Interviewer: A phenylalanine sits in a loop of the 2Fe-2S ferredoxin from Thermoflavimicrobium dichotomicum, beside a hydrophobic patch. How does our minibinder meet it?

The target is: MSMVTICIRFRSGEEHVIEVQVGSNLLLEAVQRSIPIPFRCTRGNCGKCLVRITEGLEQTSGITTAEVQKMDPGQIEQGYRLACQTDVFGNVKVDIESS

The starting binder is: MKKQIKELKKILKELKALYKKVDLTESEKQIGRMIIDMLSDAIDDLIKKLNNDDNDKDNDKGNDDDDERYIRLALRLGKVFLDKLKEKASS

In silico complex, binder last:
């Protein structure tokens, strides 16, 4: 059984540490555990689910076309992803800056 | 595409009915609102695409994969949250 750890940190200081199966979608796992990562769509065109991967960015799925169209290259370099577009394959730390 | 619209509508209807009846934490209330809005938008988007099929080329198959993925995620998000509401309603 292949499990990885996601640490989700909000601006309020609220922190959640969850274990998920390798390859799990970040947004889906948050919803399953009642962690309110902001979102509006699943296509990646609204930008509401923007998060910052502060550790383990190389352990996430590749940048999607939707993300390239929605984000500046500087944001991508800084570890910003859209949660609905992000699958997790290793341990990550995620900051939720929008709320 | 009509099947997916029907499935999304079913989940949305059940979710709205339970969402108002169950004691929810503030986080669950936030998630419920976001799920409802997301499902409504996904339904509207698919209805738009259904109406536009006659305007697009018949042979354009490229958008099927994108539609399948985002709709599948929308369905999973809705089902996961609906299951949580059903579990709370039964306790």
């Amino acid at each position: 059984m292949s499990m990885v750890t996601i640490c989700i940190r909000f601006r309020s200081g609220e922190e959640h540490v969850i274990e998920v199966q390798v390859g799990s979608n970040l947004l889906l796992e948050a919803v399953q555990r009642s962690i309110p990562i902001p979102f509006r769509c699943t296509r990646g065109n609204c930008g509401k689910c923007l998060v910052r991967i502060t550790e383990g960015l190389e352990q996430t799925s590749g940048i999607t076309t939707a993300e390239v169209q929605k984000m500046d290259p500087g944001q991508i370099e800084q570890g910003y992803r859209l949660a609905c577009q992000t699958d997790v394959f290793g341990n990550v730390k995620v900051d939720i800056e929008s709320s | 595409m009509k099947k997916q619209i029907k499935e999304l509508k079913k989940i949305l209807k059940e979710l709205k009915a339970l969402y108002k009846k169950v004691d929810l934490t503030e986080s669950e209330k936030q998630i419920g609102r976001m799920i409802i809005d997301m499902l409504s938008d996904a339904i509207d988007d698919l209805i738009k695409k259904l109406n536009n099929d006659d305007n697009d080329k018949d042979n354009d198959k490229g958008n099927d994969d994108d539609d399948e993925r985002y709709i599948r995620l929308a369905l999973r998000l809705g089902k996961v949250f609906l299951d949580k509401l059903k579990e709370k309603a039964s306790s």

Designer: Every structure and binding outcome here is computed, not measured. The binder's second helix lies along that loop, covering target Pro36, Phe39 and Arg40. Its third helix covers the patch of target Leu27, Leu28 and Val31 and reaches target Thr42 and Arg43. Mutations are always in the binder, and carry forward only when a variant beats the current lead.

Interviewer: Is Ile31 to Leu, with Ile35 to Tyr, Arg76 to Lys and Leu77 to Asp, expected to enhance or reduce affinity?

Designer: Expected to reduce it greatly, so the start stays. No reliable binding pose emerges. Leu77 sits against target Leu27, Leu28 and Val31, where burying a charge is probably costly, though the other mutations may contribute.

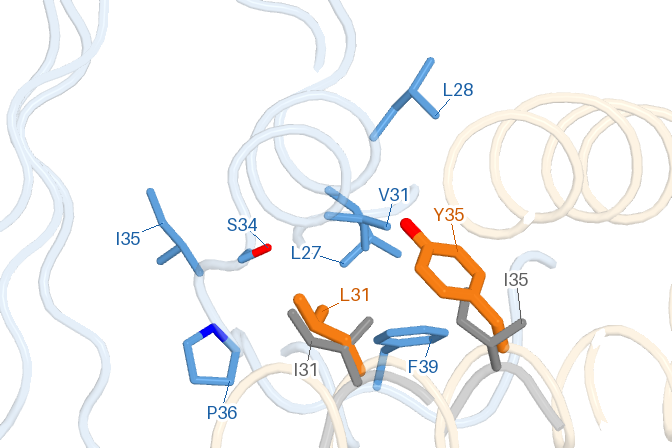
Ile31 to Leu and Ile35 to Tyr, overlaid on the earlier pose, with old side chains gray, new ones orange and target residues, including Val31 and Phe39, blue. Only one of the repeated predictions is pictured each time, with dashes for its possible hydrogen bonds; the discussion ignores those that don't recur across predictions.

Interviewer: Is binding better after Ile31 to Val, Ile35 to Thr, Asp45 to Glu and Leu77 to Ile, or not?

Designer: Better, yes, as predicted, and this becomes the current lead. Ile77 keeps the hydrophobic patch and adds target Phe39, while Glu45 preserves the salt bridge to target Arg43. The smaller residues at 31 and 35 touch less, so the gain may reflect a better combined fit.

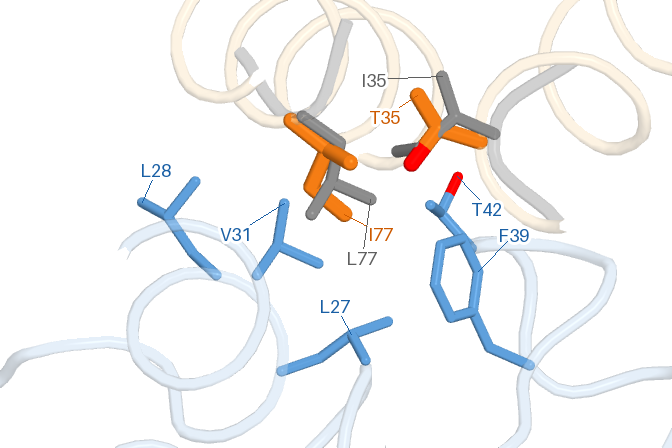
Leu77 to Ile and Ile35 to Thr, with target Leu27, Leu28, Val31 and Phe39.

Interviewer: With Lys10 to Arg, Met34 to Gln, Lys61 to His and Tyr70 to Ser, would binding suffer?

Designer: No, modelled binding would actually improve, and all four carry forward. Gln34 still lies against target Pro38 and Phe39 and adds a hydrogen bond to the target's Ile37 backbone. Ser70 gives up tyrosine's hydrogen bond to target Arg43 but adds one to the target's Thr42 backbone. Satisfying exposed loop backbone plausibly helps, since positions 10 and 61 make no lasting contact.

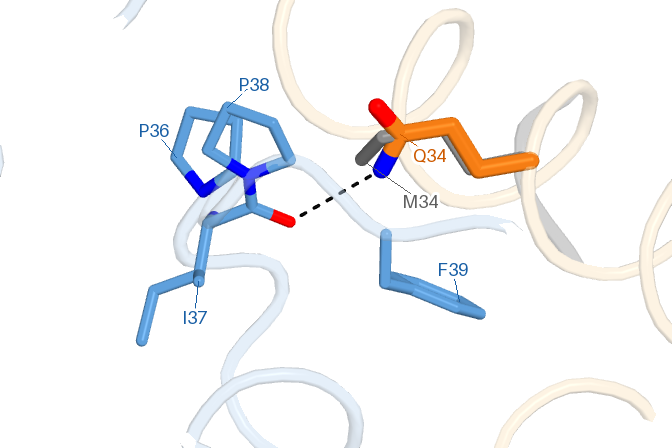
Met34 to Gln, with target Pro36, Ile37, Pro38 and Phe39.

Interviewer: Should Arg69 to Phe, Ser70 to Val, Leu73 to Phe and Arg76 to Gln enhance or reduce affinity?

Designer: A large reduction is expected. Position 69 loses its salt bridge to target Asp87, and Val70 drops serine's hydrogen bonds to target Thr42. Phe73 adds contact with target Leu28, apparently without compensating.

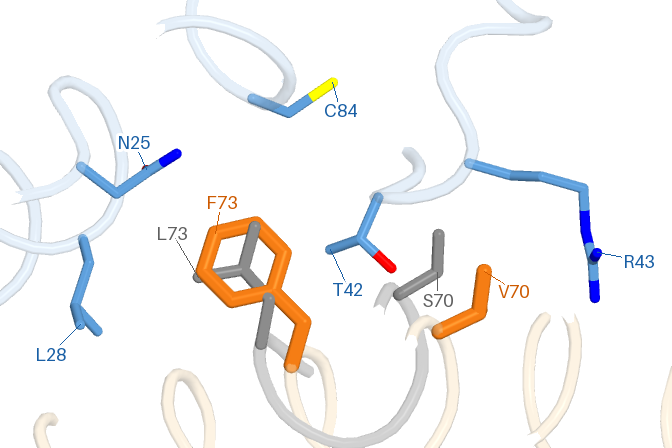
Leu73 to Phe and Ser70 to Val, with target Leu28, Thr42 and Arg43.

Interviewer: Is binding better after Glu28 to Leu, Gln34 to Ile, Ser70 to Gln and Val80 to Tyr?

Designer: No, it's predicted to be far worse. Isoleucine's side chain cannot make Gln34's hydrogen bond to target Ile37, Gln70 keeps only part of the bonding to target Thr42, and Tyr80 leaves target Leu28. Any of these could matter.

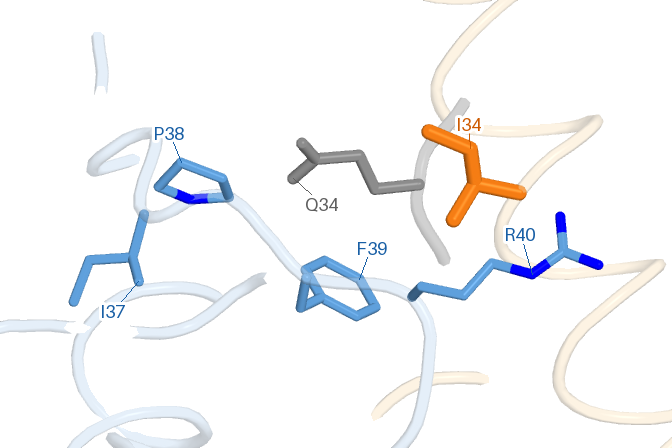
Gln34 to Ile, with target Ile37, Pro38 and Phe39.

Interviewer: Would binding suffer with Gln30 to Met, Gln34 to Met, Thr35 to Ile and Leu73 to Lys?

Designer: Yes, badly, in the prediction. Met34 trades the hydrogen bond to target Ile37 for packing. Lys73 bonds to the target's Cys84 backbone, but binder Ile77 and Val80 both lose target Leu28, suggesting a disturbed hydrophobic core to the interface.

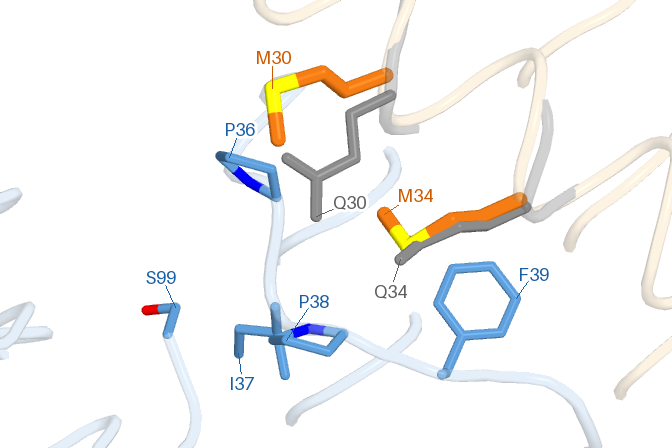
Gln34 to Met and Gln30 to Met, with target Pro36, Ile37 and Phe39.

Interviewer: Is Val31 to Leu, with Ala74 to Thr, Arg76 to Glu and Lys84 to Ile, affinity-enhancing or affinity-reducing?

Designer: Expected to be neither, so the current lead stays. Thr74 gains a hydrogen bond to target Thr42, while binder Met38 loses target Cys41 and Thr42, perhaps an even trade. Glu76 touches target Leu28 as arginine does, despite the reversed charge.

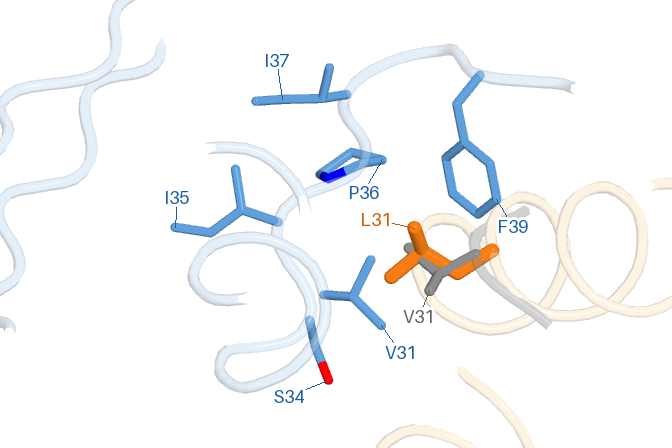
Val31 to Leu, with target Ser34, Ile35 and Pro36.

Interviewer: Is binding better after Asp41 to Ala, Leu73 to Asn, Arg76 to Tyr and Val80 to Trp, or not?

Designer: Not. It's computed to be much worse. Ala41 cannot form the salt bridge to target Arg40, and Asn73 loses target Asn25 and Cys84. Tyr76's new hydrogen bond to target Gln32 seems too little in return.

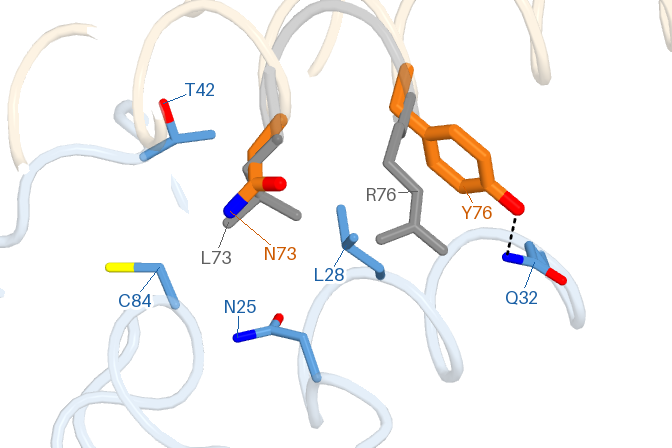
Leu73 to Asn and Arg76 to Tyr, with target Leu28, Gln32 and Cys84.

Interviewer: If Met38 to Glu, Asp41 to Leu, Ala74 to Val and Val80 to Ile were made, would binding suffer?

Designer: Yes, predicted binding would suffer heavily. Glu38 takes over the salt bridge to target Arg40 from position 41 and bonds to the backbone of target Cys41 and Thr42. Still, stripping water from a carboxylate where methionine sits may cost more than those bonds repay.

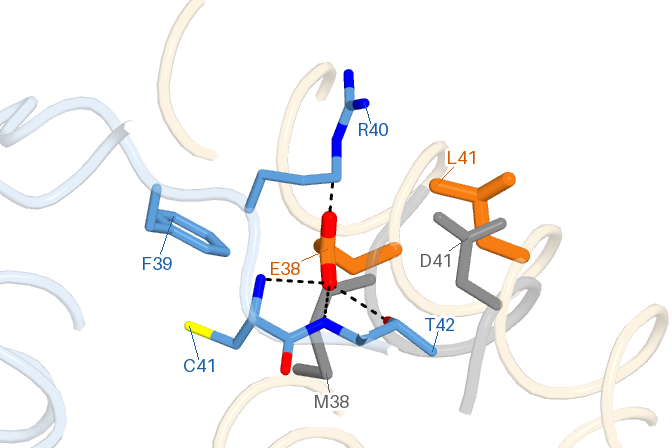
Met38 to Glu and Asp41 to Leu, with target Arg40, Cys41 and Thr42.

Interviewer: Are Ser70 to Thr, Leu73 to Glu, Phe81 to Leu and Lys84 to Arg expected to raise or lower affinity?

Designer: Expected to lower it sharply. Thr70 bonds to target Arg43 instead of Thr42, Glu73 only grazes target Thr42, and Leu81 loses phenylalanine's contact with target Val31. The third helix appears less well seated.

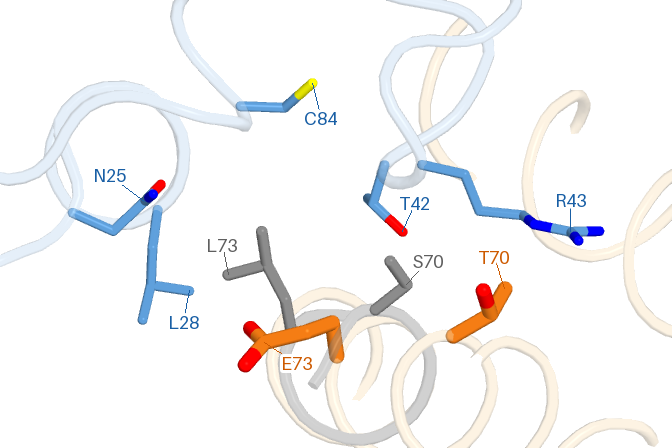
Ser70 to Thr and Leu73 to Glu, with target Thr42, Arg43 and Cys84.

Interviewer: Is binding better after Glu45 to Met, Arg69 to Asp, Ser70 to Gln and Ile77 to Glu?

Designer: No, the prediction is far worse, with no dependable pose to inspect. An acid again replaces the residue facing the hydrophobic patch, a likely cause, but the salt-bridge partners of target Arg43 and Asp87 also disappear.

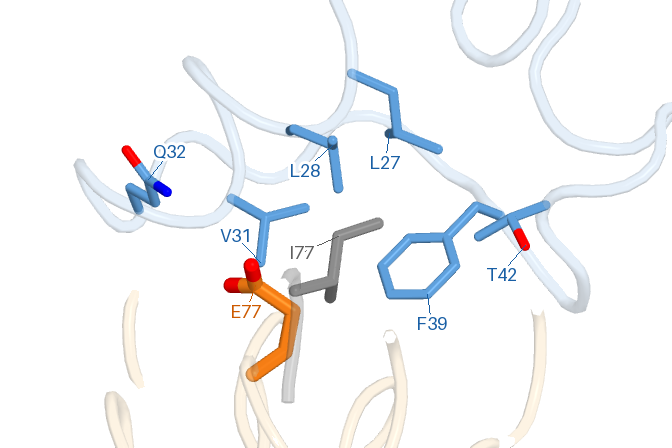
Ile77 to Glu, with target Leu27, Leu28 and Val31.

Interviewer: Would binding suffer with Glu28 to Leu, Leu73 to Phe, Arg76 to Gly and Val80 to Thr?

Designer: Yes, modelled binding falls steeply. Phe73 shifts from target Asn25 and Thr42 toward Leu27 and Leu28, while binder positions 76 and 80 largely release that Leu28. Glycine may also destabilize the helix.

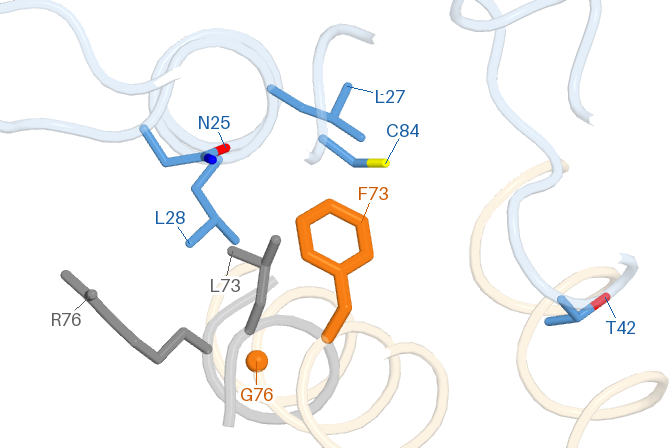
Leu73 to Phe and Arg76 to Gly, with target Leu27, Leu28 and Cys84.

Interviewer: Is Ser27 to Ala, with Met38 to Gln, Ala74 to Ile and Ile77 to Met, affinity-enhancing or affinity-reducing?

Designer: Expected to be reducing, though not drastically. Gln38 bonds to the target's Arg40 backbone but loses its Cys41 and Thr42. Met77 swaps target Val31 for Phe39, and binder Val80 and Phe81 also leave that valine, which probably weakens the packing.

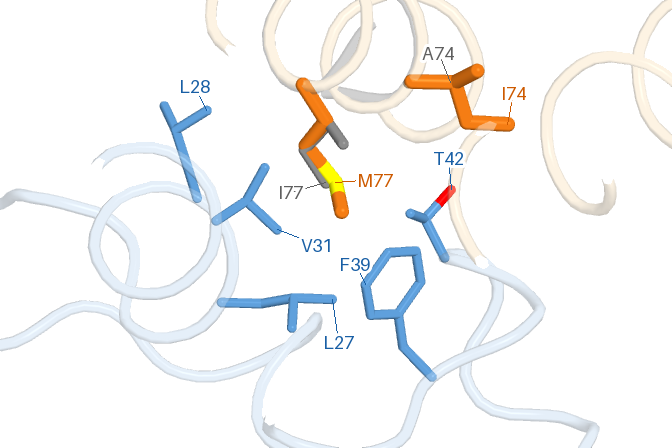
Ile77 to Met and Ala74 to Ile, with target Val31, Phe39 and Thr42.

Interviewer: Is binding better after Asp37 to Asn, Leu73 to Val, Ile77 to Tyr and Lys84 to Asn, or not?

Designer: Not. It's modelled as far worse. Tyr77 keeps the patch and adds hydrogen bonds to target Asn25 and the Leu28 backbone. But the shorter Val73 hardly reaches the target, and binder Ser70 loses some bonding to target Thr42, possibly because tyrosine crowds the site.

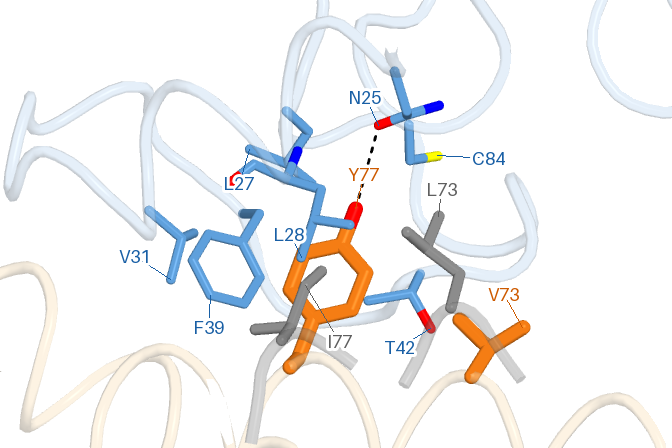
Ile77 to Tyr and Leu73 to Val, with target Asn25, Leu28 and Thr42.

Interviewer: With Leu73 to Pro, Arg76 to Gln, Phe81 to Leu and Lys84 to Ile, would binding suffer?

Designer: Yes, a severe loss is predicted. Pro73 retains only target Thr42, and Leu81 loses target Val31. Proline lacks the amide hydrogen a helix needs, so distortion may explain why binder Ser70, Ile77 and Val80 also shed contacts.

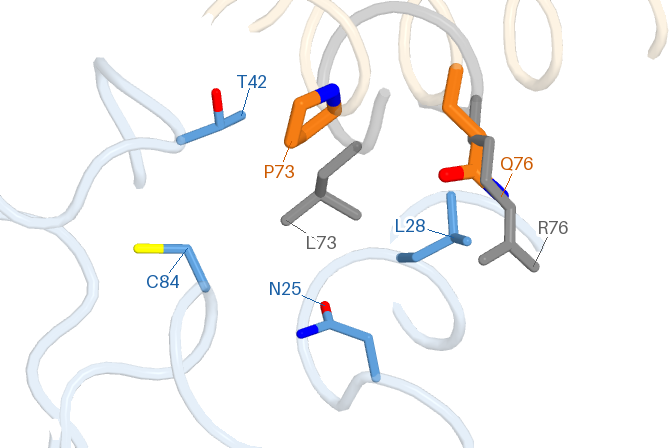
Leu73 to Pro and Arg76 to Gln, with target Leu28, Thr42 and Cys84.

Interviewer: Should Gln34 to Arg, Glu45 to Phe, Leu73 to Ile and Ala74 to Leu enhance or reduce affinity?

Designer: They're expected to reduce it greatly. Arg34 keeps the bond to the target's Ile37 backbone and adds one at its Pro36, so the trouble may lie elsewhere. Phe45 forfeits the salt bridge to target Arg43, and Ile73 loses target Asn25 and Cys84.

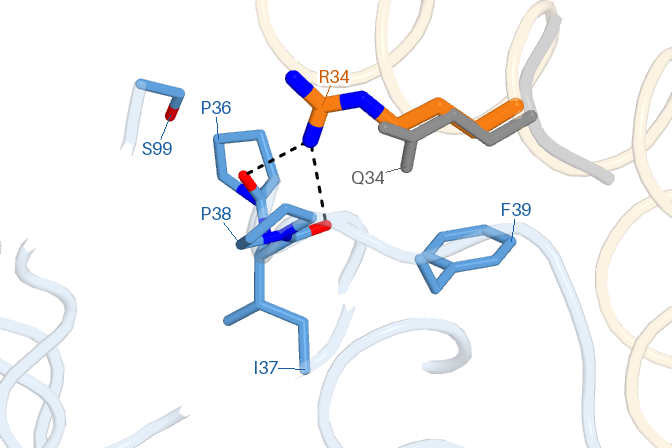
Gln34 to Arg, with target Pro36, Ile37 and Phe39.

Interviewer: Is binding better after Glu28 to His, Glu45 to Tyr, Leu73 to Ile and Phe81 to Asp?

Designer: No, computed binding is much worse. Tyr45 touches target Arg43 without pairing its charge, Ile73 misses target Cys84, and Asp81 only brushes target Val31. Isoleucine branches nearer the backbone than leucine, which may limit its reach here.

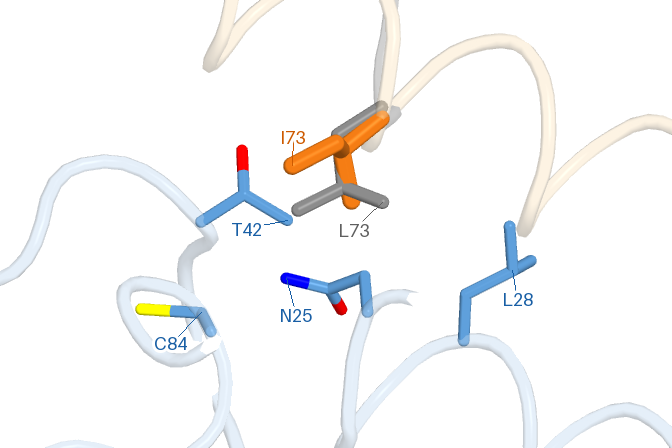
Leu73 to Ile, with target Asn25, Thr42 and Cys84.

Interviewer: Would binding suffer with Gln30 to Arg, Met38 to Arg, Arg69 to Ile and Leu73 to Val?

Designer: Yes, greatly, by prediction. Arg38 bonds to the backbone of target Arg40 and Cys41, but its charge may sit poorly beside that positive loop. Ile69 loses the salt bridge to target Asp87, and Val73 holds only target Thr42.

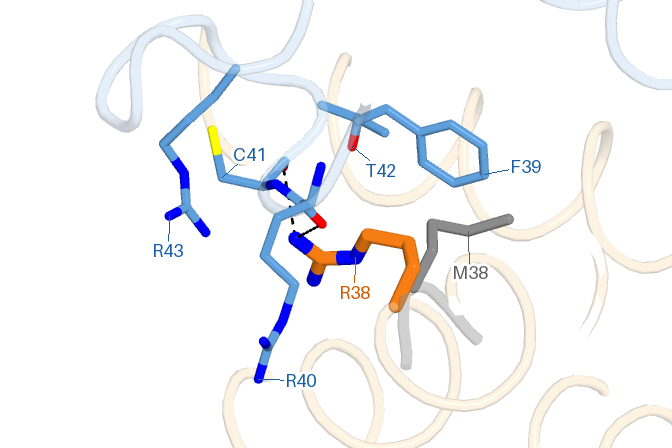
Met38 to Arg, with target Phe39, Arg40 and Cys41.

Interviewer: Are Met38 to Thr, Glu45 to Pro, Arg69 to Met and Ala74 to Arg affinity-enhancing or affinity-reducing?

Designer: Expected to be strongly reducing. The salt bridges to target Arg43 and Asp87 vanish, and Thr38 covers less of the loop. Arg74 bonds to target Thr42 but brings positive charge near target Arg43, and Pro45 may bend its helix.

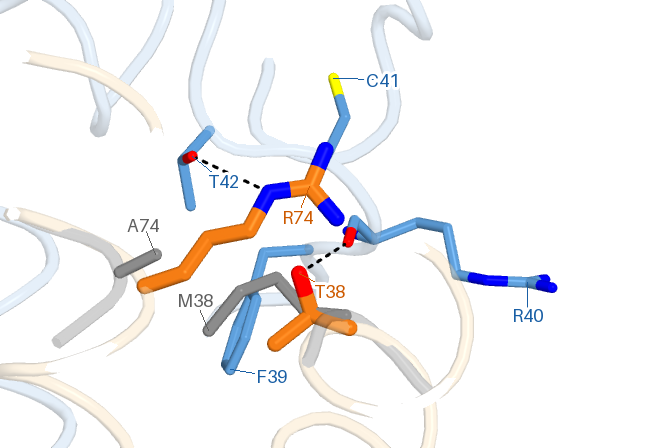
Met38 to Thr and Ala74 to Arg, with target Phe39, Arg40 and Thr42.

Interviewer: Which design comes out best overall?

Designer: The third variant, predicted to bind far better than the start, with a confidently modelled interface. It carries Lys10 to Arg, Ile31 to Val, Met34 to Gln, Ile35 to Thr, Asp45 to Glu, Lys61 to His, Tyr70 to Ser and Leu77 to Ile.

Its sequence is: MKKQIKELKRILKELKALYKKVDLTESEKQVGRQTIDMLSDAIDELIKKLNNDDNDKDNDHGNDDDDERSIRLALRIGKVFLDKLKEKASS

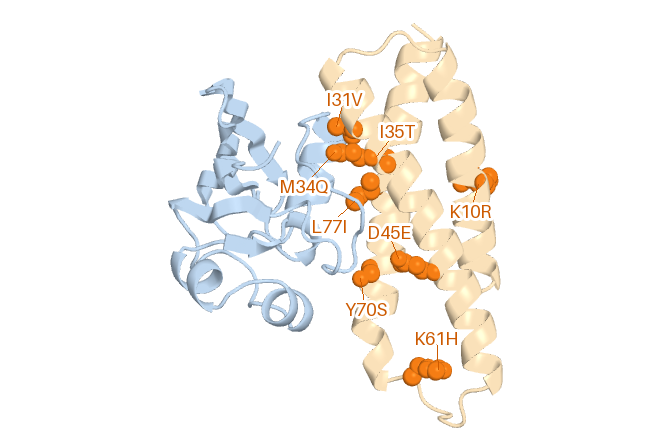
The final complex, with the target pale blue, the binder pale orange and side chains that differ from the start as orange spheres.

Interviewer: What does this target want from a binder?

Designer: Mutations always come in groups here, so each preference is an inference. The predictions favor a hydrophobic centre: binder Ile77, Val80 and Phe81 over the target's Leu27, Leu28 and Val31 patch, binder Leu73 against target Asn25, Thr42 and Cys84, and binder Met38 along target Phe39 through Thr42.

Around it, they favor hydrogen bonds to the target's loop backbone from binder Gln34 and Ser70, and opposite charges: binder Asp41, Glu45 and Arg69 facing target Arg40, Arg43 and Asp87, respectively.

They disfavor acids at 77, charges at 38, prolines within the helices and giving up those salt bridges. Every variant that replaces Leu73 is predicted to bind far worse, even with another hydrophobic residue there, so shape appears to matter as much as chemistry.